Q: The target is a transporter from Chitinophagaceae, or possibly one domain of it: MTIKKLIPVLMITGAIAMTMPSCKSKVADTDVKAKVEAVMIPGVTVDVKDGVVTLNGAVTSDADKASAEAAVKALDEKSGVKSVVNNITVAAPAPPPPASVTTTLDAATQQKVNDGLKDIKGVTVTYTVDPATNKDKAVVSGEVTKADRVKIMQILASAKVKSDVSNLKDKK
The starting binder is a nanobody: QVQLQESGGGLVQAGGSLRLSCAASGNPEALLAMGWYRQAPGKEREFVAAITWGGGAAYADSVKGRFTISRDNAKNTVYLQMNSLKPEDTAVYYCASFRYGYWGQGTQVTVSS

This is the structural model for those sequences.
């Protein structure tokens, strides 16, 4: 309902003076559309009729909505753009369905390891994928006591996580 | 069909930094708009950041100034640089494709006090 009210107002304002003598054969709407699409953000569809560019779709911020319109207006007058109708909506994107499990350590295992280690001062963990083998590992670094090193190694072993502890140093 | 693979999650202390990566493959149109979402325990997924093929970036208010999203189109990879991390940033972070509704399996970020 709100979208329909905006469209009529913009059409009335934008159409008053400039559409009639256009040399449509000079800049075709398909050429205008191609130029606009070259500068357009994803999630936005572009429709062009008689040099009037209509932007539809959804983005996740008012800044993106404004940037999409600004990108079209930044095209020079030779582009064939007469006016811009910005029908873009701003909404949080719908959550996509969960993807299939990949070769990485799953987030539940990472969370379990992180929860076991979070009270140990001086330890940092990063979960990486080795590009040569596509195998996940926990890269453990920082500076910890010898007692805490034993605890870290026990947690990693119990979670059956491949790890690289070469940058984990002993603290006095 | 799109495959998204996150990496770079981990455990850091408050004030620390992590850099998340999302390697994407499959349908080229799915690579045009990529983003990051996060879900803390007991909470709904929330938007974090998004980037378009043209480089336009958008951020949730809670991460503006601390997080930077970027992309390397030659590698089809999107990055989230997370600086000045706070315990409330603790969550599973998901890479997502806007156009086709694909998510990665997630990577855990834990920020300890």
């Amino acid at each position: 309902m709100t979208i329909k009210k905006l469209i009529p107002v913009l059409m009335i304002t934008g159409a008053i003076a400039m559409t009639m003598p256009s040399c449509k054969s000079k800049v075709a709407d398909t050429d205008v559309k191609a130029k606009v699409e070259a500068v357009m953000i994803p999630g936005v569809t572009v429709d062009v009729k008689d040099g009037v560019v209509t932007l539809n779709g959804a983005v996740t911020s008012d800044a993106d909505k404004a940037s999409a319109e600004a990108a079209v207006k930044a095209l020079d007058e030779k582009s064939g753009v007469k006016s811009v109708v910005n029908n873009i909506t701003v909404a949080a994107p719908a959550p996509p369905p969960p993807a299939s499990v990949t070769t990485t350590l799953d987030a539940a295992t990472q969370q379990k390891v992180n929860d076991g280690l979070k009270d140990i001062k001086g330890v940092t963990v990063t979960y990486t994928v080795d590009p040569a083998t596509n195998k996940d590992k926990a890269v453990v670094s920082g500076e910890v006591t010898k007692a805490d090193r034993v605890k870290i190694m026990q947690i990693l072993a119990s979670a059956k996580v491949k790890s690289d502890v070469s940058n984990l140093k002993d603290k006095k | 069909q799109v495959q998204l693979q996150e990496s770079g999650g981990g455990l850091v202390q408050a004030g620390g930094s992590l850099r998340l990566s999302c390697a994407a493959s499959g349908n080229p149109e799915a690579l045009l708009a990529m983003g990051w979402y996060r879900q803390a325990p007991g909470k709904e997924r929330e938007f974090v950041a998004a980037i378009t093929w043209g480089g336009g970036a958008a951020y949730a208010d809670s991460v503006k100034g601390r997080f930077t999203i970027s992309r390397d189109n030659a590698k089809n990879t999107v990055y989230l640089q997370m600086n000045s991390l706070k315990p409330e940033d603790t969550a599973v972070y998901y890479c997502a494709s806007f156009r086709y509704g694909y998510w990665g399996q997630g990577t855990q970020v834990t920020v300890s006090s």
Where do they meet?

A: Numbering each chain sequentially, the binder's framework does much of the work. Its Gly8, Gly9 and Leu11 form backbone hydrogen bonds with a target strand at Tyr127 and Val125, while its Thr107, Gln108 and Thr110 meet a target helix at Gln110 and Asn114. Binder Ala33 and Thr52 touch a target loop at Pro42 and Ile41, respectively. All structures and outcomes here are computed, with no assay behind them. Each round is compared with the parent, the best design so far.

Q: What does Gly101Arg do in CDR3?

A: Predicted binding improves greatly, and this becomes the parent. Glycine only grazes target Pro97, whereas arginine lies against target Pro42 and forms a salt bridge with target Asp64. The pose also shifts: binder Ala33 moves to target Val39, and binder Tyr37 gains target Ala63 and Ser67. The charge pair plausibly anchors this arrangement.

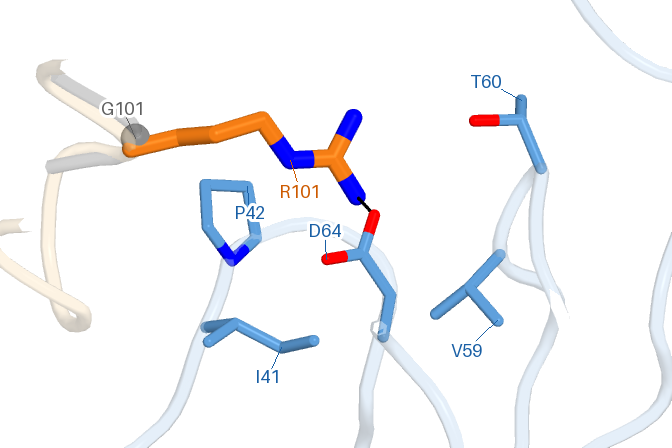
Gly101Arg near target Pro42 and Asp64, with the old binder laid onto the new pose (old side chain gray, new orange, target blue). In every panel, a dashed line is a polar contact in that particular model; only those that persist from model to model count as bonds in the text.

Q: And Arg99Glu, also in CDR3?

A: The model finds binding much less likely. Arginine rests on target Ala38, but with glutamate no reliable pose emerges. An acid may be unwelcome near target Glu37.

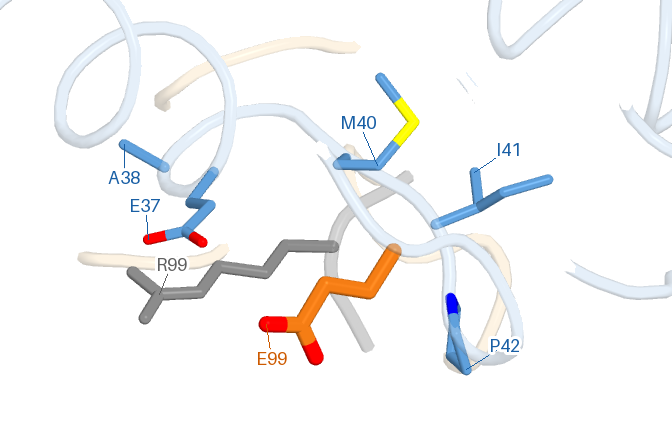
Arg99Glu laid onto the parent's pose, near target Glu37 and Ala38.

Q: What about Ala58Leu in CDR2?

A: Predicted binding falls sharply. Alanine sits against target Ala70 on a helix, and the leucine variant cannot be placed confidently, suggesting little spare room.

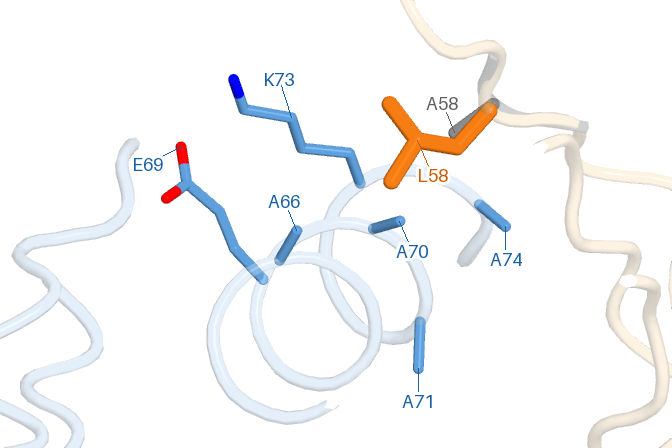
Ala58Leu laid onto the parent's pose, near target Ala70.

Q: How does Thr52Val + Gly56Lys fare in the same loop?

A: It is more likely to bind, by the model, and becomes the parent. Valine gives up threonine's hydrogen bond to the target Ala74 backbone and its contact with target Leu75, nestling against target Val39 and Ala74. Where glycine barely reaches that alanine, lysine packs against it and pairs with target Glu77. Both look chemically suitable, but this round cannot divide the credit.

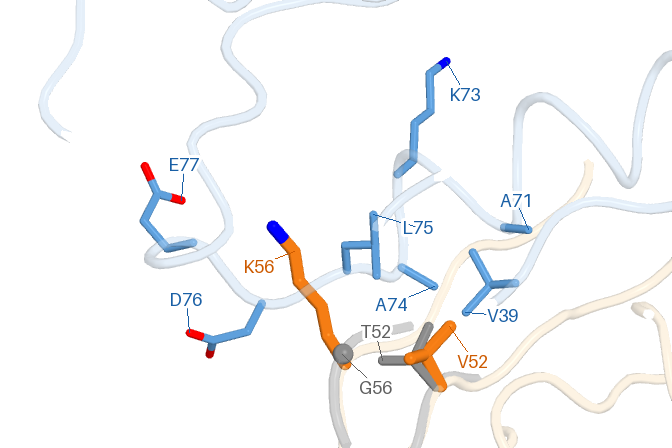
Thr52Val + Gly56Lys with target Val39, Ala74 and Glu77.

Q: What happens with Ala50Leu in CDR2?

A: Predicted binding is reduced. Alanine touches target Ala70, and leucine adds target Ser67 and Ala71. The extra contact brings no benefit, perhaps because the bulk crowds the helix.

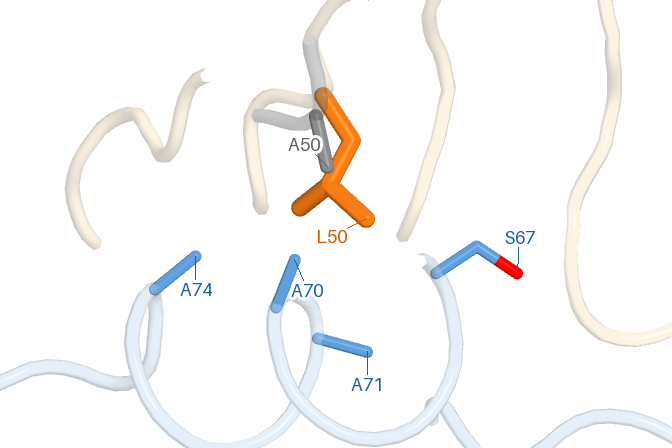
Ala50Leu with target Ser67, Ala70 and Ala71.

Q: And Val52Ile + Phe98Trp?

A: Binding becomes far less likely in the model. In the parent, valine meets target Val39 and Ala74, while CDR3's phenylalanine covers target Ile41, Ser67 and Ala71. With both enlarged, the pose is uncertain; either could be overfilling its space.

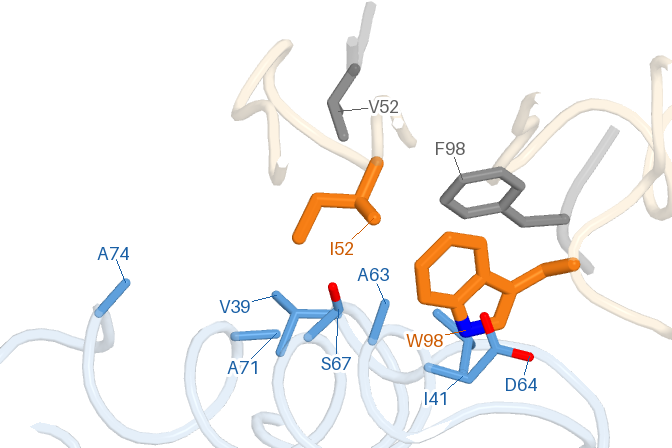
Val52Ile + Phe98Trp with target Val39, Ile41, Ser67 and Ala74.

Q: What does Val52Leu do alone?

A: It greatly reduces predicted binding, leaving no dependable pose. Leucine is hydrophobic too, but longer and differently branched, so the fit against target Val39 and Ala74 seems to depend on shape.

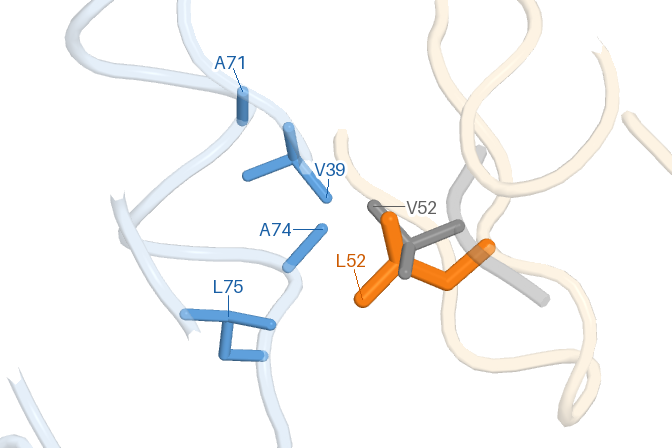
Val52Leu with target Val39 and Ala74.

Q: How about Phe98Glu?

A: Predicted binding drops steeply. Glutamate hydrogen-bonds to target Ser67 but loses the ring's packing on that residue and on target Ile41 and Ala71. A charge probably suits this largely nonpolar patch poorly. Binder Tyr37 also loses a hydrogen bond to target Asp64.

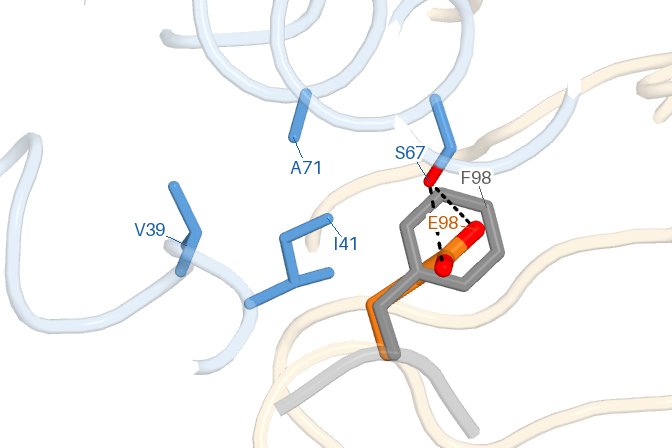
Phe98Glu with target Ile41, Ser67 and Ala71.

Q: What comes of Val52Tyr + Lys56Phe?

A: This pair is much less likely to bind, by the model, and has no trustworthy pose. Tyrosine may be too large for valine's place by target Val39, and phenylalanine cannot replace lysine's salt bridge to target Glu77.

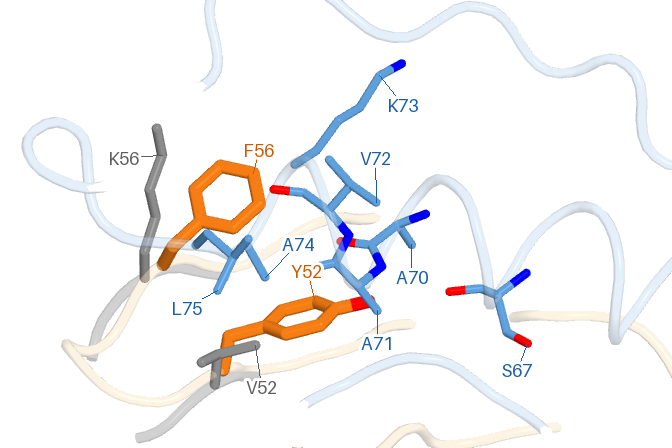
Val52Tyr + Lys56Phe laid onto the parent's pose, near target Ala71 and Ala74.

Q: And the reversion Arg101Gly?

A: Predicted binding is greatly reduced. The contacts with target Asp64 and Pro42 vanish, and glycine merely brushes target Pro96. Binder Val52 also loses target Val39, and binder Phe98 loses target Ala71, so arginine appears to help seat other residues.

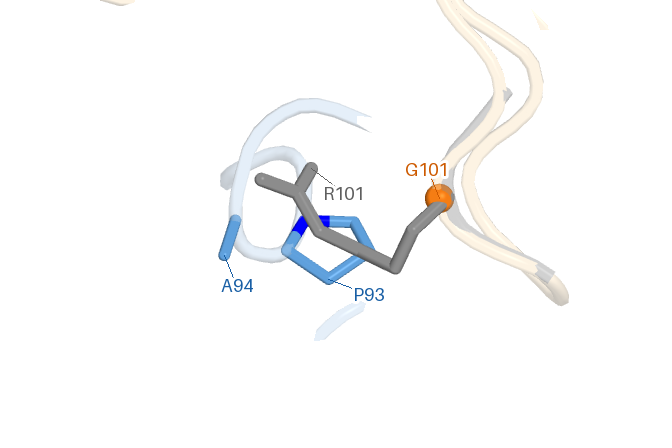
Arg101Gly near target Pro93 and Ala94, with the old binder laid onto the new pose.

Q: What about Lys56Tyr + Phe98Ile?

A: The model makes binding far less likely and settles on no clear pose. The mutations remove both the charge facing target Glu77 and the ring covering target Ile41 and Ala71, and their effects cannot be separated.

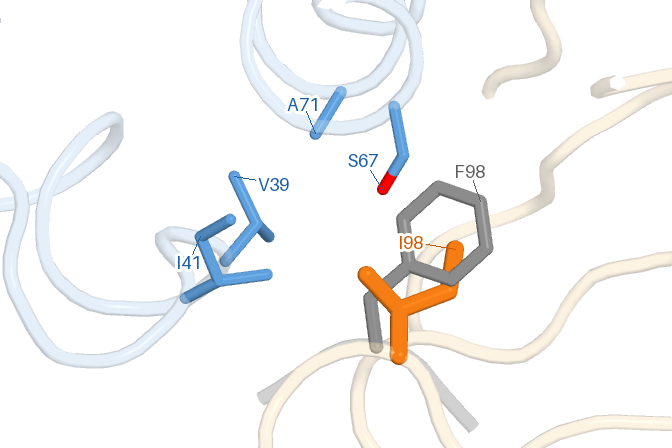
Phe98Ile, one of the two mutations, with target Ile41, Ser67 and Ala71.

Q: How does Leu32Ile + Ala58Tyr do?

A: Predicted binding suffers heavily, with no reliable pose. CDR1's Leu32 only skims target Ala38 and Val39, while Ala58 lies against target Ala70. Crowding by tyrosine would agree with Ala58Leu, though isoleucine may contribute.

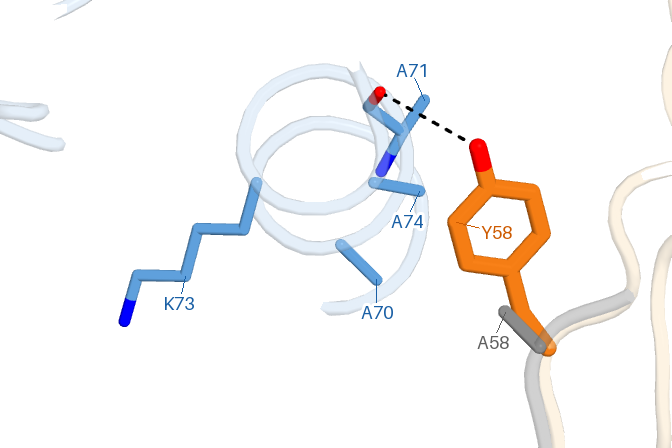
Ala58Tyr, one of the two mutations, with target Ala70 and Ala74.

Q: And Phe98Leu + Arg101Leu?

A: Predicted binding declines. Leu98 barely reaches target Ile41 and Ser67, where phenylalanine packs well. Leu101 contacts target Ile41 and Asp64 but cannot form a salt bridge. Either loss could matter.

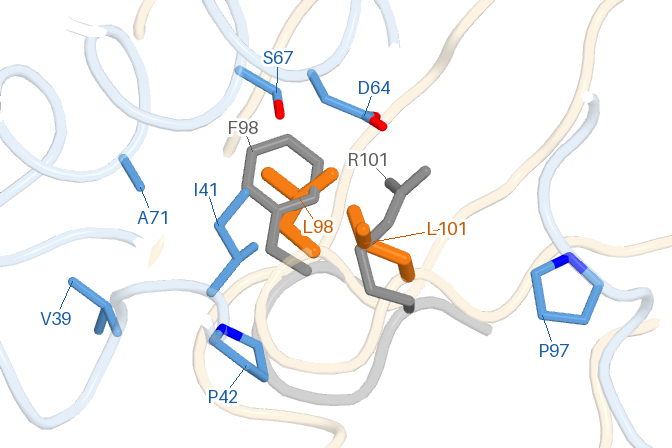
Phe98Leu + Arg101Leu with target Ile41, Asp64 and Ser67.

Q: What does Lys56Ser do?

A: The design is much less likely to bind, by the model. Serine still touches target Ala74 and hydrogen-bonds to its backbone, but the salt bridge to target Glu77 is gone. Lysine's charge or reach seems to matter, and new contacts elsewhere do not compensate.

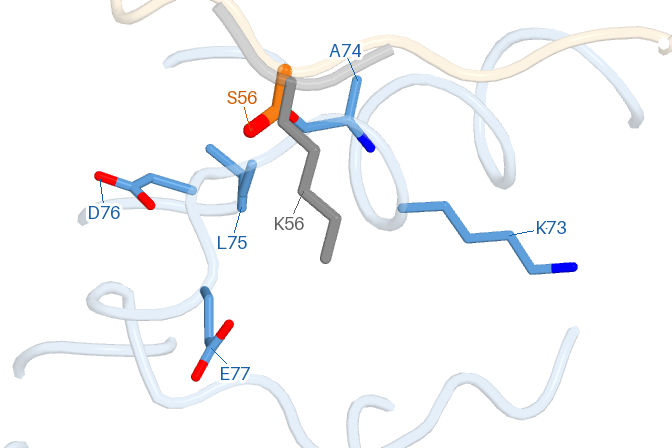
Lys56Ser with target Ala74 and Glu77.

Q: What about Trp53Arg in CDR2?

A: Predicted binding is improved, making this the parent. Neither side chain touches the target consistently, so direct contacts do not explain the gain. Elsewhere, binder Leu32 settles onto target Val39, and binder Tyr37 loses its hydrogen bond to target Asp64.

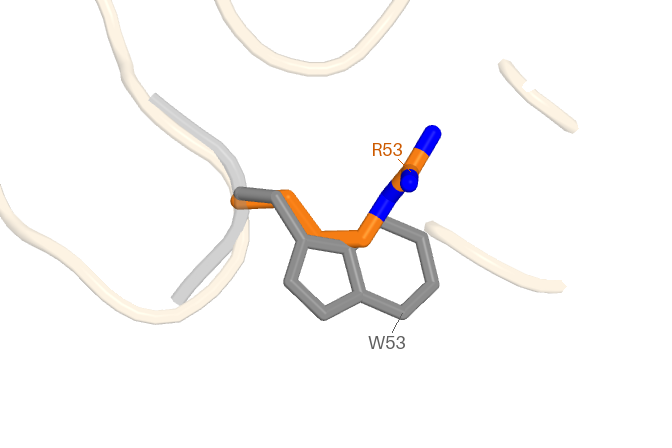
Trp53Arg, with no target residue close enough to be drawn.

Q: How does Leu32Ile + Arg101Lys fare?

A: Binding is less likely, according to the model. Leucine packs against target Ala38 and Val39, whereas isoleucine only grazes the valine. Lysine keeps target Pro42 and the Asp64 salt bridge but loses arginine's contact with target Ile41. Binder Phe47 also leaves target Ala63. Poorer packing may be the cost, from either mutation.

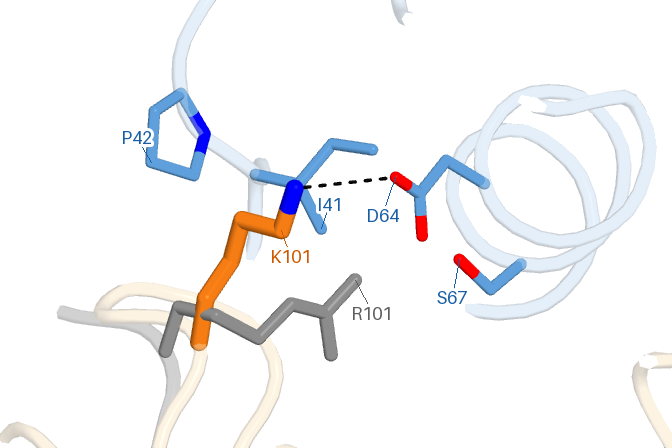
Arg101Lys, one of the two mutations, with target Ile41, Pro42 and Asp64.

Q: And Gly55Met + Lys56Ser in CDR2?

A: Predicted binding falls a long way, and the pose becomes uncertain. In this parent, Gly55 skims target Ala74 through Asp76. Lys56 packs against target Ala74 and Leu75 and shares a backbone hydrogen bond with that alanine, without showing the Glu77 salt bridge. Serine alone was costly earlier, so methionine's part is unclear.

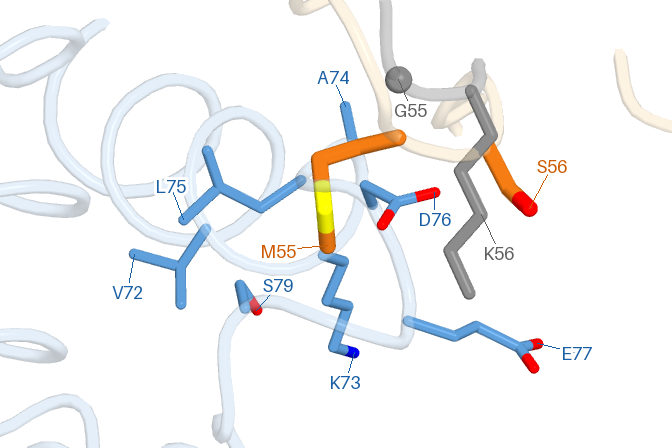
Gly55Met + Lys56Ser laid onto the parent's pose, near target Ala74, Leu75 and Asp76.

Q: What happens with Phe98Leu + Arg101Ser?

A: The model shows reduced binding. Leucine only brushes phenylalanine's partners, target Ile41, Ser67 and Ala71, while serine keeps none of arginine's contacts. The drop is smaller than with Arg101Gly on an earlier parent, which the contacts do not explain.

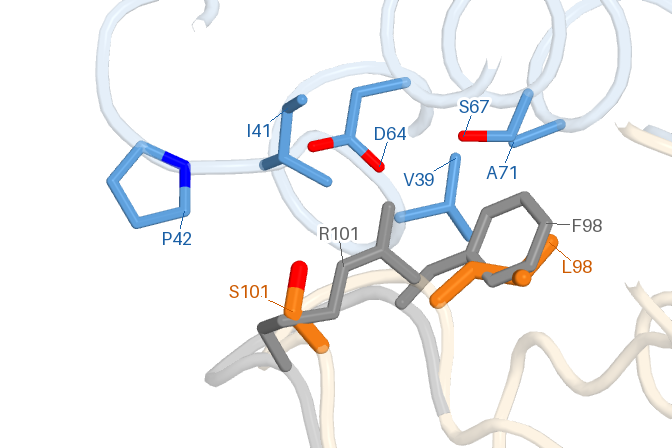
Phe98Leu + Arg101Ser with target Ile41, Asp64 and Ser67.

Q: Which design is best overall?

A: The one carrying Thr52Val + Trp53Arg + Gly56Lys + Gly101Arg. It has a confidently modelled interface and is predicted to be far more likely to bind than the start: QVQLQESGGGLVQAGGSLRLSCAASGNPEALLAMGWYRQAPGKEREFVAAIVRGGKAAYADSVKGRFTISRDNAKNTVYLQMNSLKPEDTAVYYCASFRYRYWGQGTQVTVSS

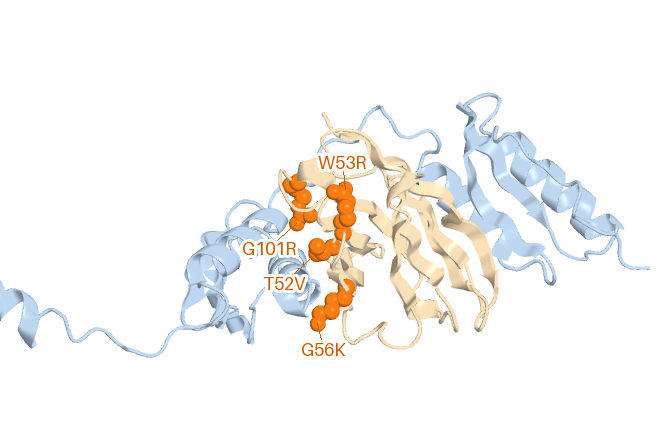
The final complex, with the target pale blue, the binder pale orange and the changed side chains as orange spheres.

Q: What does this target want from a binder?

A: The predictions favor arginine at binder position 101, pairing with target Asp64 and lying against target Ile41 and Pro42, and phenylalanine at 98, covering target Ile41, Ser67 and Ala71. In CDR2 they favor compact valine at 52 and lysine at 56, both by target Ala74, plus arginine at 53 for reasons that remain unclear. Binder Leu32 and Arg99 are worth keeping against target Ala38.

The framework contacts with the target's Tyr127 strand and Gln110 helix persist, as do those gained by binder Tyr37 at target Ala63 and Ser67, though no mutation tests them. The predictions argue against larger side chains at binder positions 50, 52 and 58, which face an alanine-rich target helix, against glutamate at 98 or 99, and against shortening the basic side chains at 56 and 101.